Designing a minibinder against recombination endonuclease VII

The binder covers a mixed surface on recombination endonuclease VII from Actinomycetes: a long loop bearing proline, leucine and histidine, the short helix that follows it, and nearby parts of the chain. Both oily side chains and backbone groups able to form hydrogen bonds are on offer. The binder is a helical protein of 93 residues.

Target sequence: MPKRRYETSLDCYDPNAERHPLPTYPWKQAPLHLVTRRQLREAGLCPGGHPPAAQCLRPRKRRPTQPLRAWLYDARLATEKRTPSPAQLAAVTAMNRAHRICDTCRRDVGYRIPTTPPLRGECLDCHETRTHPHQEAA

Starting binder: SEMERILQEMKERLEREKDPEKRELLKKQIKIAENALKDYKKMEKETGKGKVFGAINDTKVMFLKLTKDDPKLMELMIRFSDILQEYINKVPQ

Every structure here is computed, and every effect reflects a model's assessment of the interface, not a measurement.

At the start, the binder's third and fourth helices face the target. Binder I56, F63 and S81 gather around target L32, binder K60 hydrogen bonds to that same loop, and binder L64 rests in a largely nonpolar patch beside it. Substitutions are always in the binder. Each variant is made from, and compared with, the working design, meaning the best one so far.

Q: What happens with F to L at position 63, L to V at position 64 and K to R at position 68?

A: Predicted binding is sharply reduced, and the model cannot place the variant reliably. In the working design, F63 touches target L32, K68 hydrogen bonds to the backbone of target A43, and L64 fits among target V35, Q39, L40, A43, L45 and A75. The shorter valine may underfill that patch, though any of the three could be responsible.

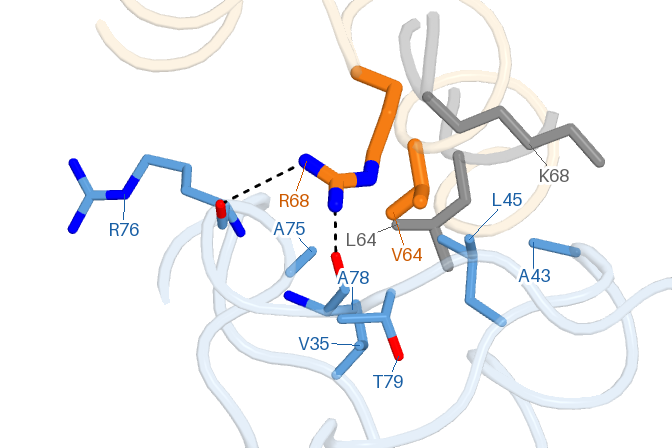
L to V at position 64 and K to R at position 68 near target V35, A43 and L45, with old side chains gray, new ones orange and target residues blue. Dashes in these pictures mark polar contacts in a single prediction; the text goes by what most predictions agree on, which may be fewer bonds.

Q: What about F to E at position 63, E to F at position 75 and D to L at position 82?

A: The set is computed to be strongly unfavorable, with no dependable placement. Glutamate brings a charge where F63 lay against oily target L32, and phenylalanine cannot keep E75's salt bridge to target R76. D82 only grazed target P31.

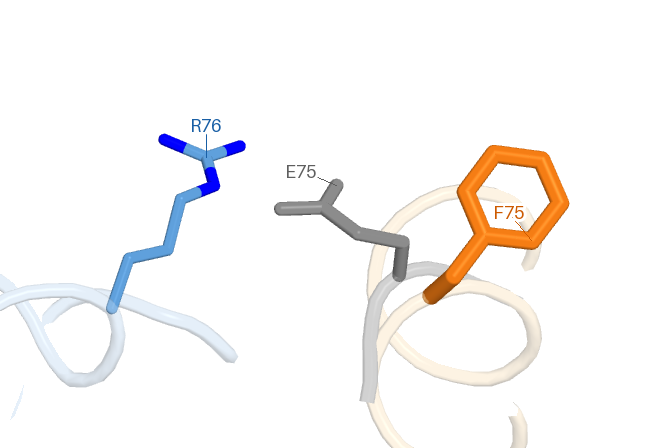
E to F at position 75 beside target R76, with the variant overlaid on the earlier pose.

Q: How does the binder take F to L at position 53, L to F at position 64, I to S at position 78 and N to Q at position 89?

A: Predicted binding falls steeply, and the binder's position becomes uncertain. A ring may crowd L64's patch, while serine offers little to replace I78 against target H33 and R76. F53 had touched target Q29, and N89 had just brushed target Y13.

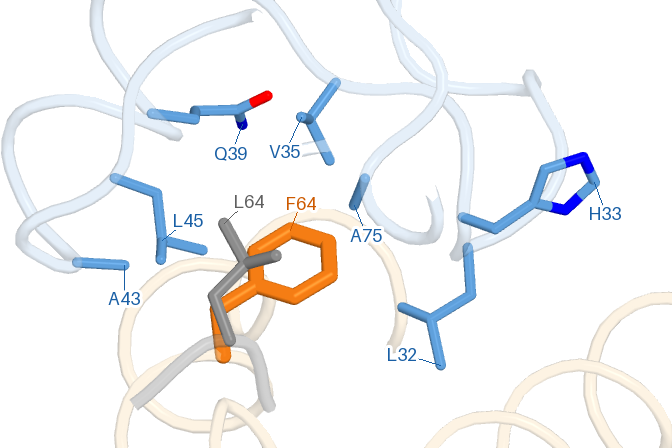
L to F at position 64 among target V35, A43, L45 and A75.

Q: What follows from K to E at position 60, E to Q at position 75 and Q to V at position 85?

A: Predicted binding is greatly reduced, leaving no trustworthy model of the complex. K60 had hydrogen bonded to the backbone of target A30, P31 and L34. Lysine's positive tip suits backbone oxygens, whereas glutamate would likely repel them. Position 75 also loses its charge, and Q85 had scarcely met the target.

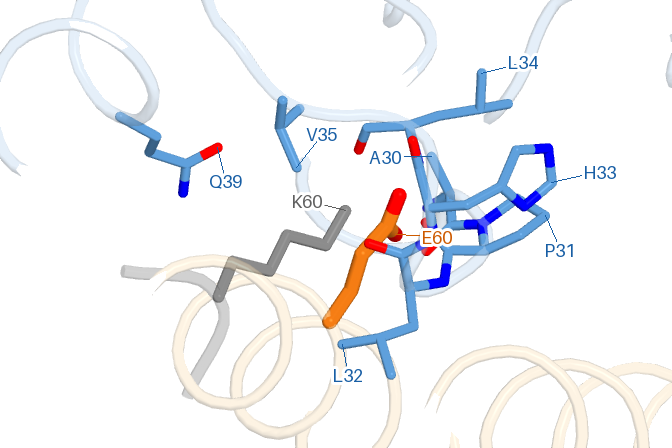
K to E at position 60 near target A30, P31 and L34, overlaid on the earlier pose.

Q: What comes of D to N at position 19, T to E at position 47 and Q to M at position 85?

A: Predicted binding is improved, and this becomes the working design. Where Q85 only skimmed the loop, M85 settles against target P31, a natural pairing of nonpolar groups. Positions 19 and 47 make no lasting target contact before or after, so methionine is the likeliest contributor, though it is not tested alone.

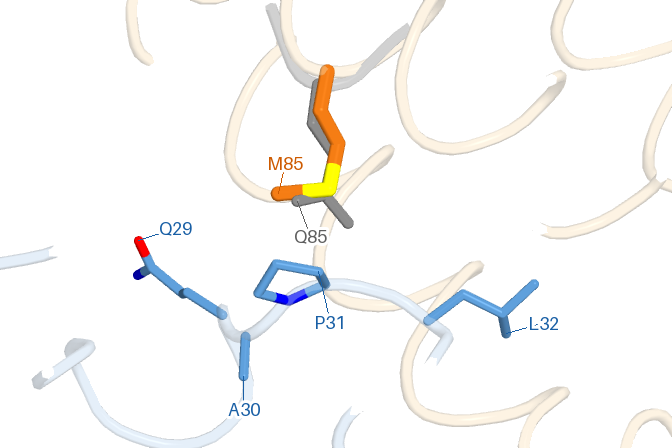
Q to M at position 85 beside target P31 and L32.

Q: And G to E at position 50, D to N at position 69 and M to K at position 85?

A: These are computed to be unfavorable, so the working design stays. N69 gains a hydrogen bond to target E80, E50 makes no steady contact, and K85 trades packing on target P31 for hydrogen bonds to the backbone of target Q29 and A30. Perhaps the new bonds cannot repay the lost nonpolar contact.

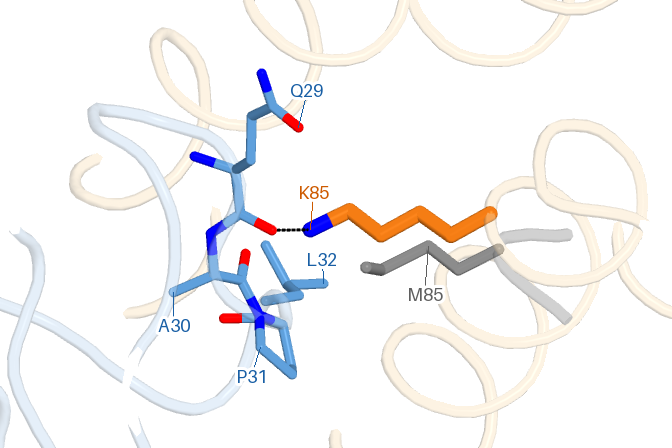
M to K at position 85 near target Q29, A30 and P31.

Q: What is the effect of F to R at position 63, E to P at position 75 and I to H at position 78?

A: A large drop in predicted binding, with no settled docking position. More polar side chains replace those lying against target L32 and H33. Proline removes the salt bridge to target R76 and may also distort the fourth helix.

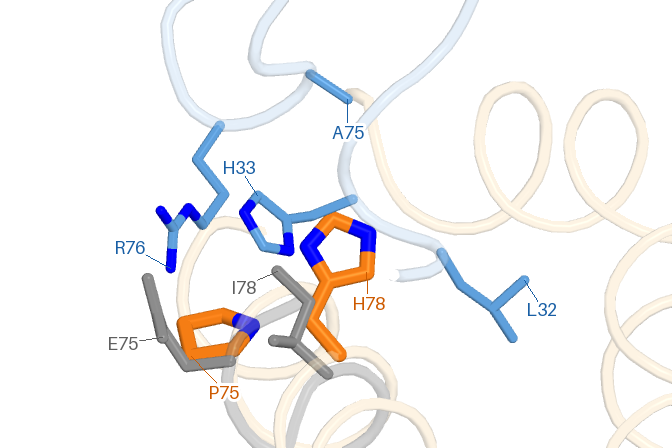
I to H at position 78 and E to P at position 75 near target H33 and R76.

Q: How do I to W at position 56, N to Q at position 57 and K to I at position 68 fare?

A: Predicted binding is reduced. W56 still touches target L32, and Q57 exchanges contact with target K28 for a hydrogen bond to the backbone of target A30, which binder K60 loses. I68 lies against target L45 and A78 but gives up lysine's bond to target A43 and salt bridge to target E80. These losses may outweigh the gains, which include a hydrogen bond from binder N89 to target Y13.

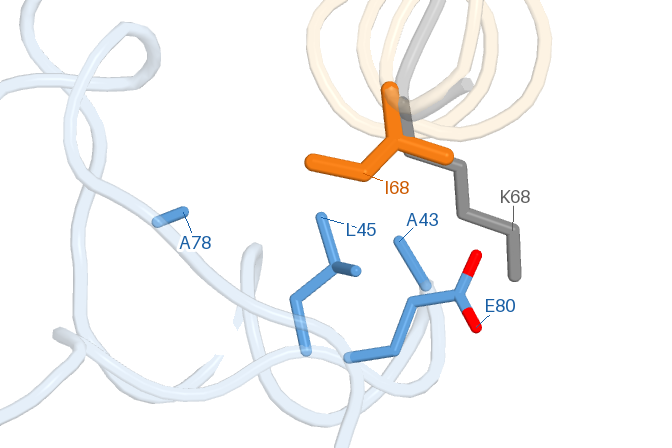
K to I at position 68 near target A43, L45, A78 and E80.

Q: What do G to R at position 50, F to M at position 53 and F to L at position 80 bring?

A: The combination is computed to be favorable, and all three are carried forward. R50 reaches target Q29, which glycine did not, and M53 keeps its predecessor's contact with that residue. Position 80 stays off the interface. Binder N89 gains a hydrogen bond to target Y13, and fuller coverage of this edge may explain the result. Binder E75 loses its salt bridge to target R76, so that pairing appears dispensable.

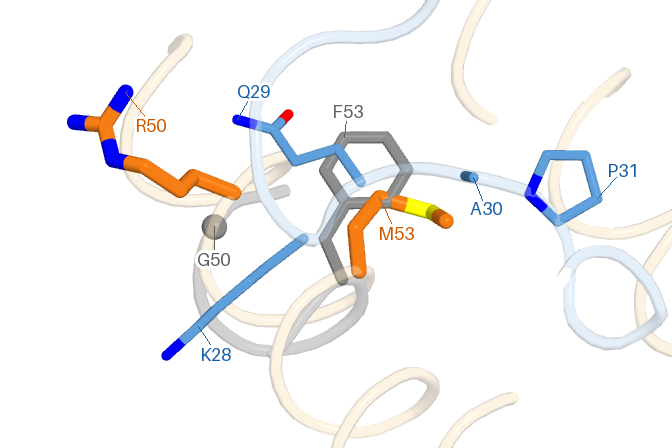
F to M at position 53 and G to R at position 50 around target Q29.

Q: What about E to K at position 44, K to M at position 49, T to S at position 67 and R to K at position 79?

A: Predicted binding is improved, and the variant takes over as the working design. Unlike the lysine, M49 engages target Y13 and Q29, and methionine suits an aromatic neighbor. The other substitutions make no steady contact. Binder E46 now hydrogen bonds to target S9 and touches target L10, while binder K68 loses its bond to target A43. The wider footprint plausibly accounts for the gain.

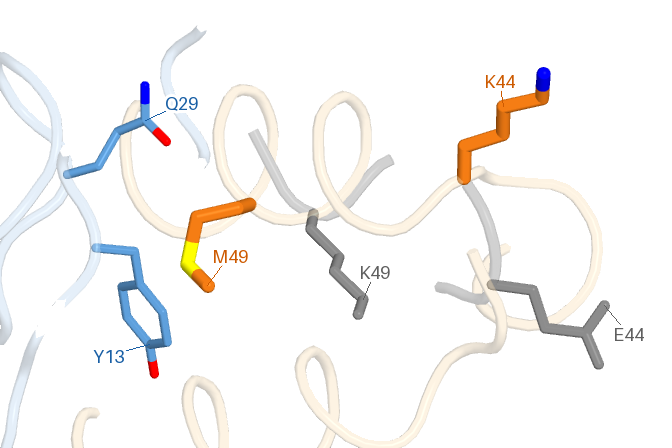
K to M at position 49 and E to K at position 44, shown with target Y13 and Q29.

Q: What happens with E to R at position 46, N to Q at position 57, K to E at position 60 and S to F at position 81?

A: Predicted binding is much reduced, and no reliable arrangement emerges. Each original residue made hydrogen bonds: E46 to target S9, N57 to target Q39, K60 to the loop backbone and S81 to the backbone of target L32. Glutamate again seems a poor stand-in for K60, and phenylalanine cannot supply serine's hydroxyl.

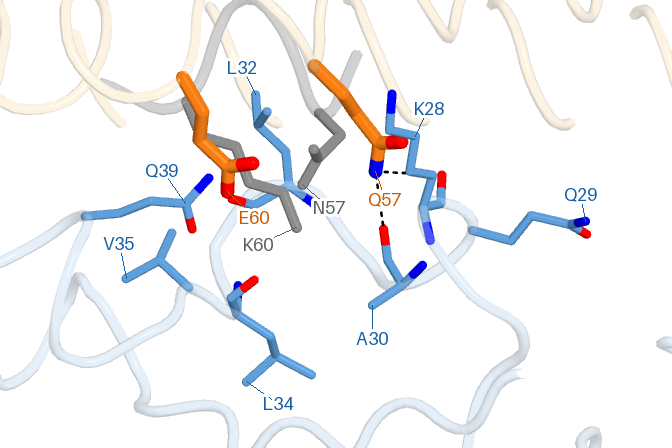
K to E at position 60 and N to Q at position 57 near target A30, L34 and Q39.

Q: How about I to Y at position 56, K to Y at position 60 and M to T at position 85?

A: This is computed to be highly unfavorable, and the docking is uncertain. Tyrosine lacks K60's flexible, charged tip, and new rings at 56 and 60 may crowd target L32. Threonine is probably too short to match M85, which by now touches target Y25, A30 and P31.

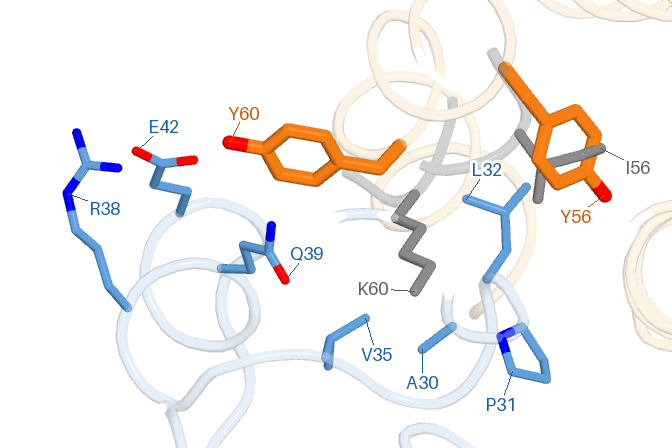
K to Y at position 60 and I to Y at position 56 around target P31, L32 and V35.

Q: What results from Q to R at position 29, F to Y at position 63, L to I at position 64 and I to V at position 78?

A: Predicted binding drops heavily, with no credible placement. Binder Q29 hardly touched target L32, and the other changes are chemically modest: an added hydroxyl beside target L32, a shifted branch in the nonpolar patch and a shorter side chain against target H33. This suggests that exact shape matters at one or more of these sites.

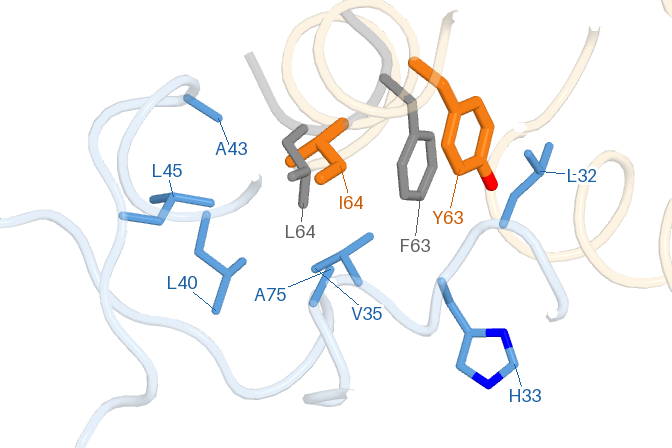
L to I at position 64 and F to Y at position 63 near target L32, V35 and L45.

Q: And Q to M at position 29, N to D at position 57, K to Y at position 60 and K to R at position 65?

A: Again predicted binding is greatly reduced, and the model finds no convincing fit. Position 29 was marginal, N57 bonded to target Q39 and K65 leaned on target A43. Losing K60's backbone bonds is the leading suspect, since every replacement there accompanies a large drop.

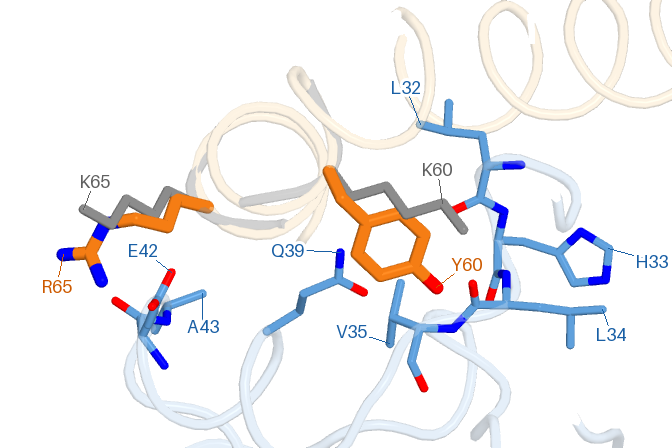
K to Y at position 60 and K to R at position 65 near target L34, Q39 and A43, overlaid on the earlier pose.

Q: What do M to R at position 49, L to F at position 64 and M to L at position 74 do?

A: They are computed to be very unfavorable. F64 keeps target V35 and A75 but leaves Q39, L40, A43 and L45 for L32 and H33, as though the ring cannot fit leucine's place. L74 loses target R76, while R49 retains target Y13 and Q29. Binder E46, K60 and N89 also shed contacts.

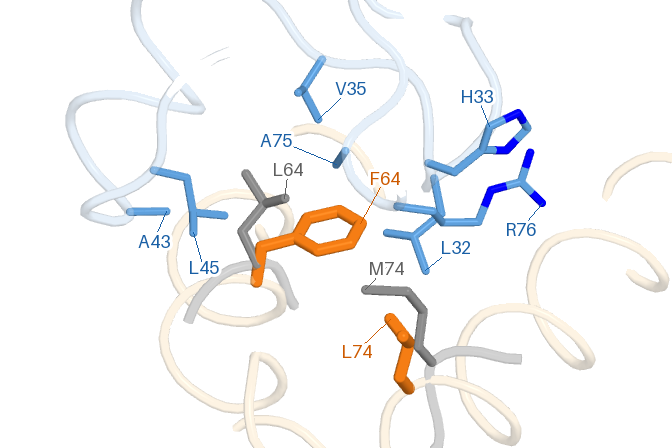
L to F at position 64 and M to L at position 74 near target L32, V35, L45 and R76.

Q: What follows from K to P at position 45, F to M at position 63, L to M at position 64 and K to Y at position 65?

A: Predicted binding suffers a large reduction. M64 retains only target A75, M63 loses target L32 and Y65 loses target A43, which binder V61 now touches. Proline replaces a lysine that grazed target L10 and may disturb the helix, as neighboring E46 lets go of target S9 and L10.

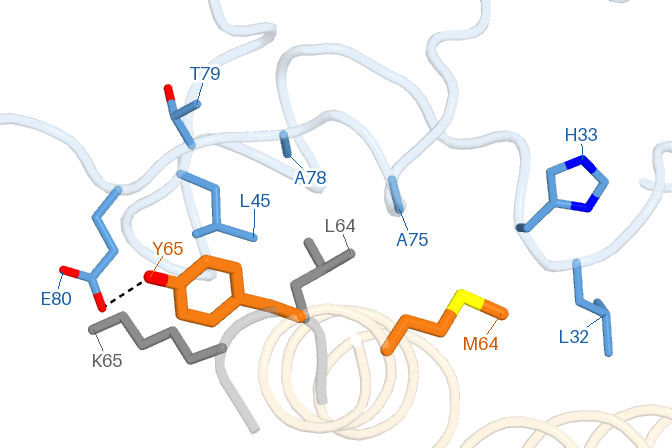
L to M at position 64 and K to Y at position 65 near target L45 and A75, with the old binder overlaid on the new pose.

Q: How do I to M at position 56, L to S at position 64 and D to Q at position 82 turn out?

A: Predicted binding is far weaker, and the complex cannot be modelled with confidence. Small, polar serine would leave L64's patch mostly empty, the likeliest cause. I56 had rested on target L32, while D82 only brushed target P31 and H33.

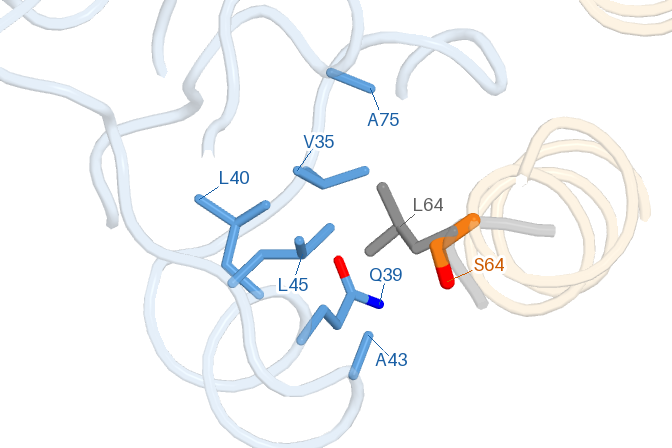
L to S at position 64 among target V35, L40, A43 and L45, overlaid on the earlier pose.

Q: What about M to V at position 53, I to L at position 78 and M to S at position 85?

A: The variant is computed to be strongly unfavorable. V53 still meets target Q29, and L78 still meets target H33 and R76, but S85 keeps only a faint touch on target P31, losing Y25 and A30. Binder E46 also loses packing on target S9 and L10, and binder M49 on target Y13. Shorter side chains may leave this end poorly supported.

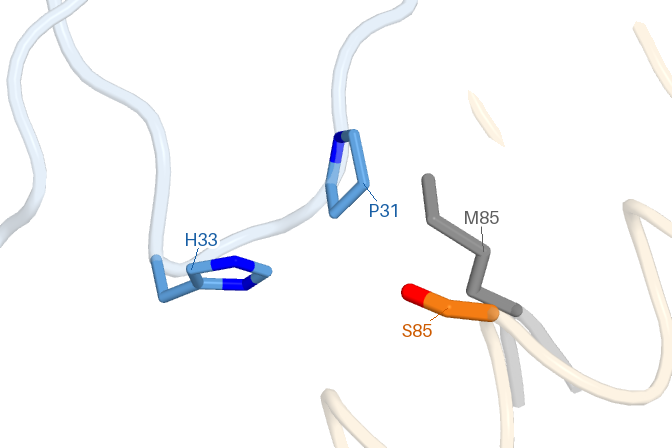
M to S at position 85 near target P31 and H33, with the old binder overlaid on the new pose.

The best design overall is the variant that introduced M49. It carries N19, K44, E47, M49, R50, M53, S67, K79, L80 and M85. Its interface is modelled with confidence, and its predicted binding is greatly improved over the start.

Final binder: SEMERILQEMKERLEREKNPEKRELLKKQIKIAENALKDYKKMKKEEGMRKVMGAINDTKVMFLKLSKDDPKLMELMIKLSDILMEYINKVPQ

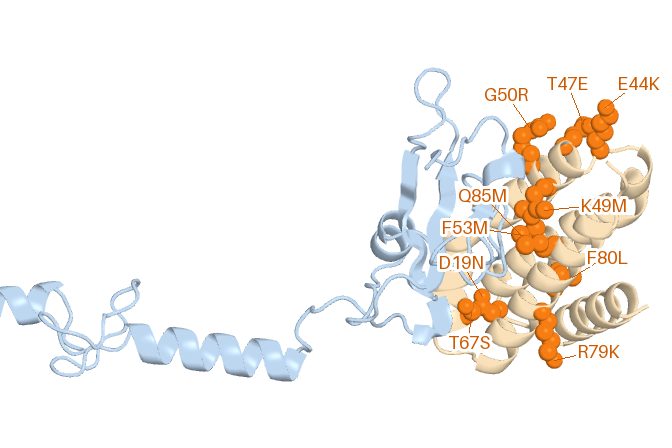
The final complex, with the target pale blue, the binder pale orange and side chains that differ from the start as orange spheres.

What does this target want? Substitutions always come in groups here, so each preference is an inference. At the center, the predictions favor lysine at binder position 60, bonding to the backbone of target A30, P31 and L34, and leucine at 64, filling the patch around target V35, L40 and L45. They also favor keeping binder I56, F63 and S81 around target L32, I78 against target H33 and R76, and K68 paired with target E80.

At the edge, they favor side chains with reach: methionine at 85 against target P31, methionine at 49 against target Y13, and R50 and M53 against target Q29. Binder E46 and N89 add hydrogen bonds to target S9 and Y13.

The predictions argue against acidic or aromatic residues at 60, any change in size or shape at 64, charges at 63, short or charged residues at 85, and proline within the contacting helices.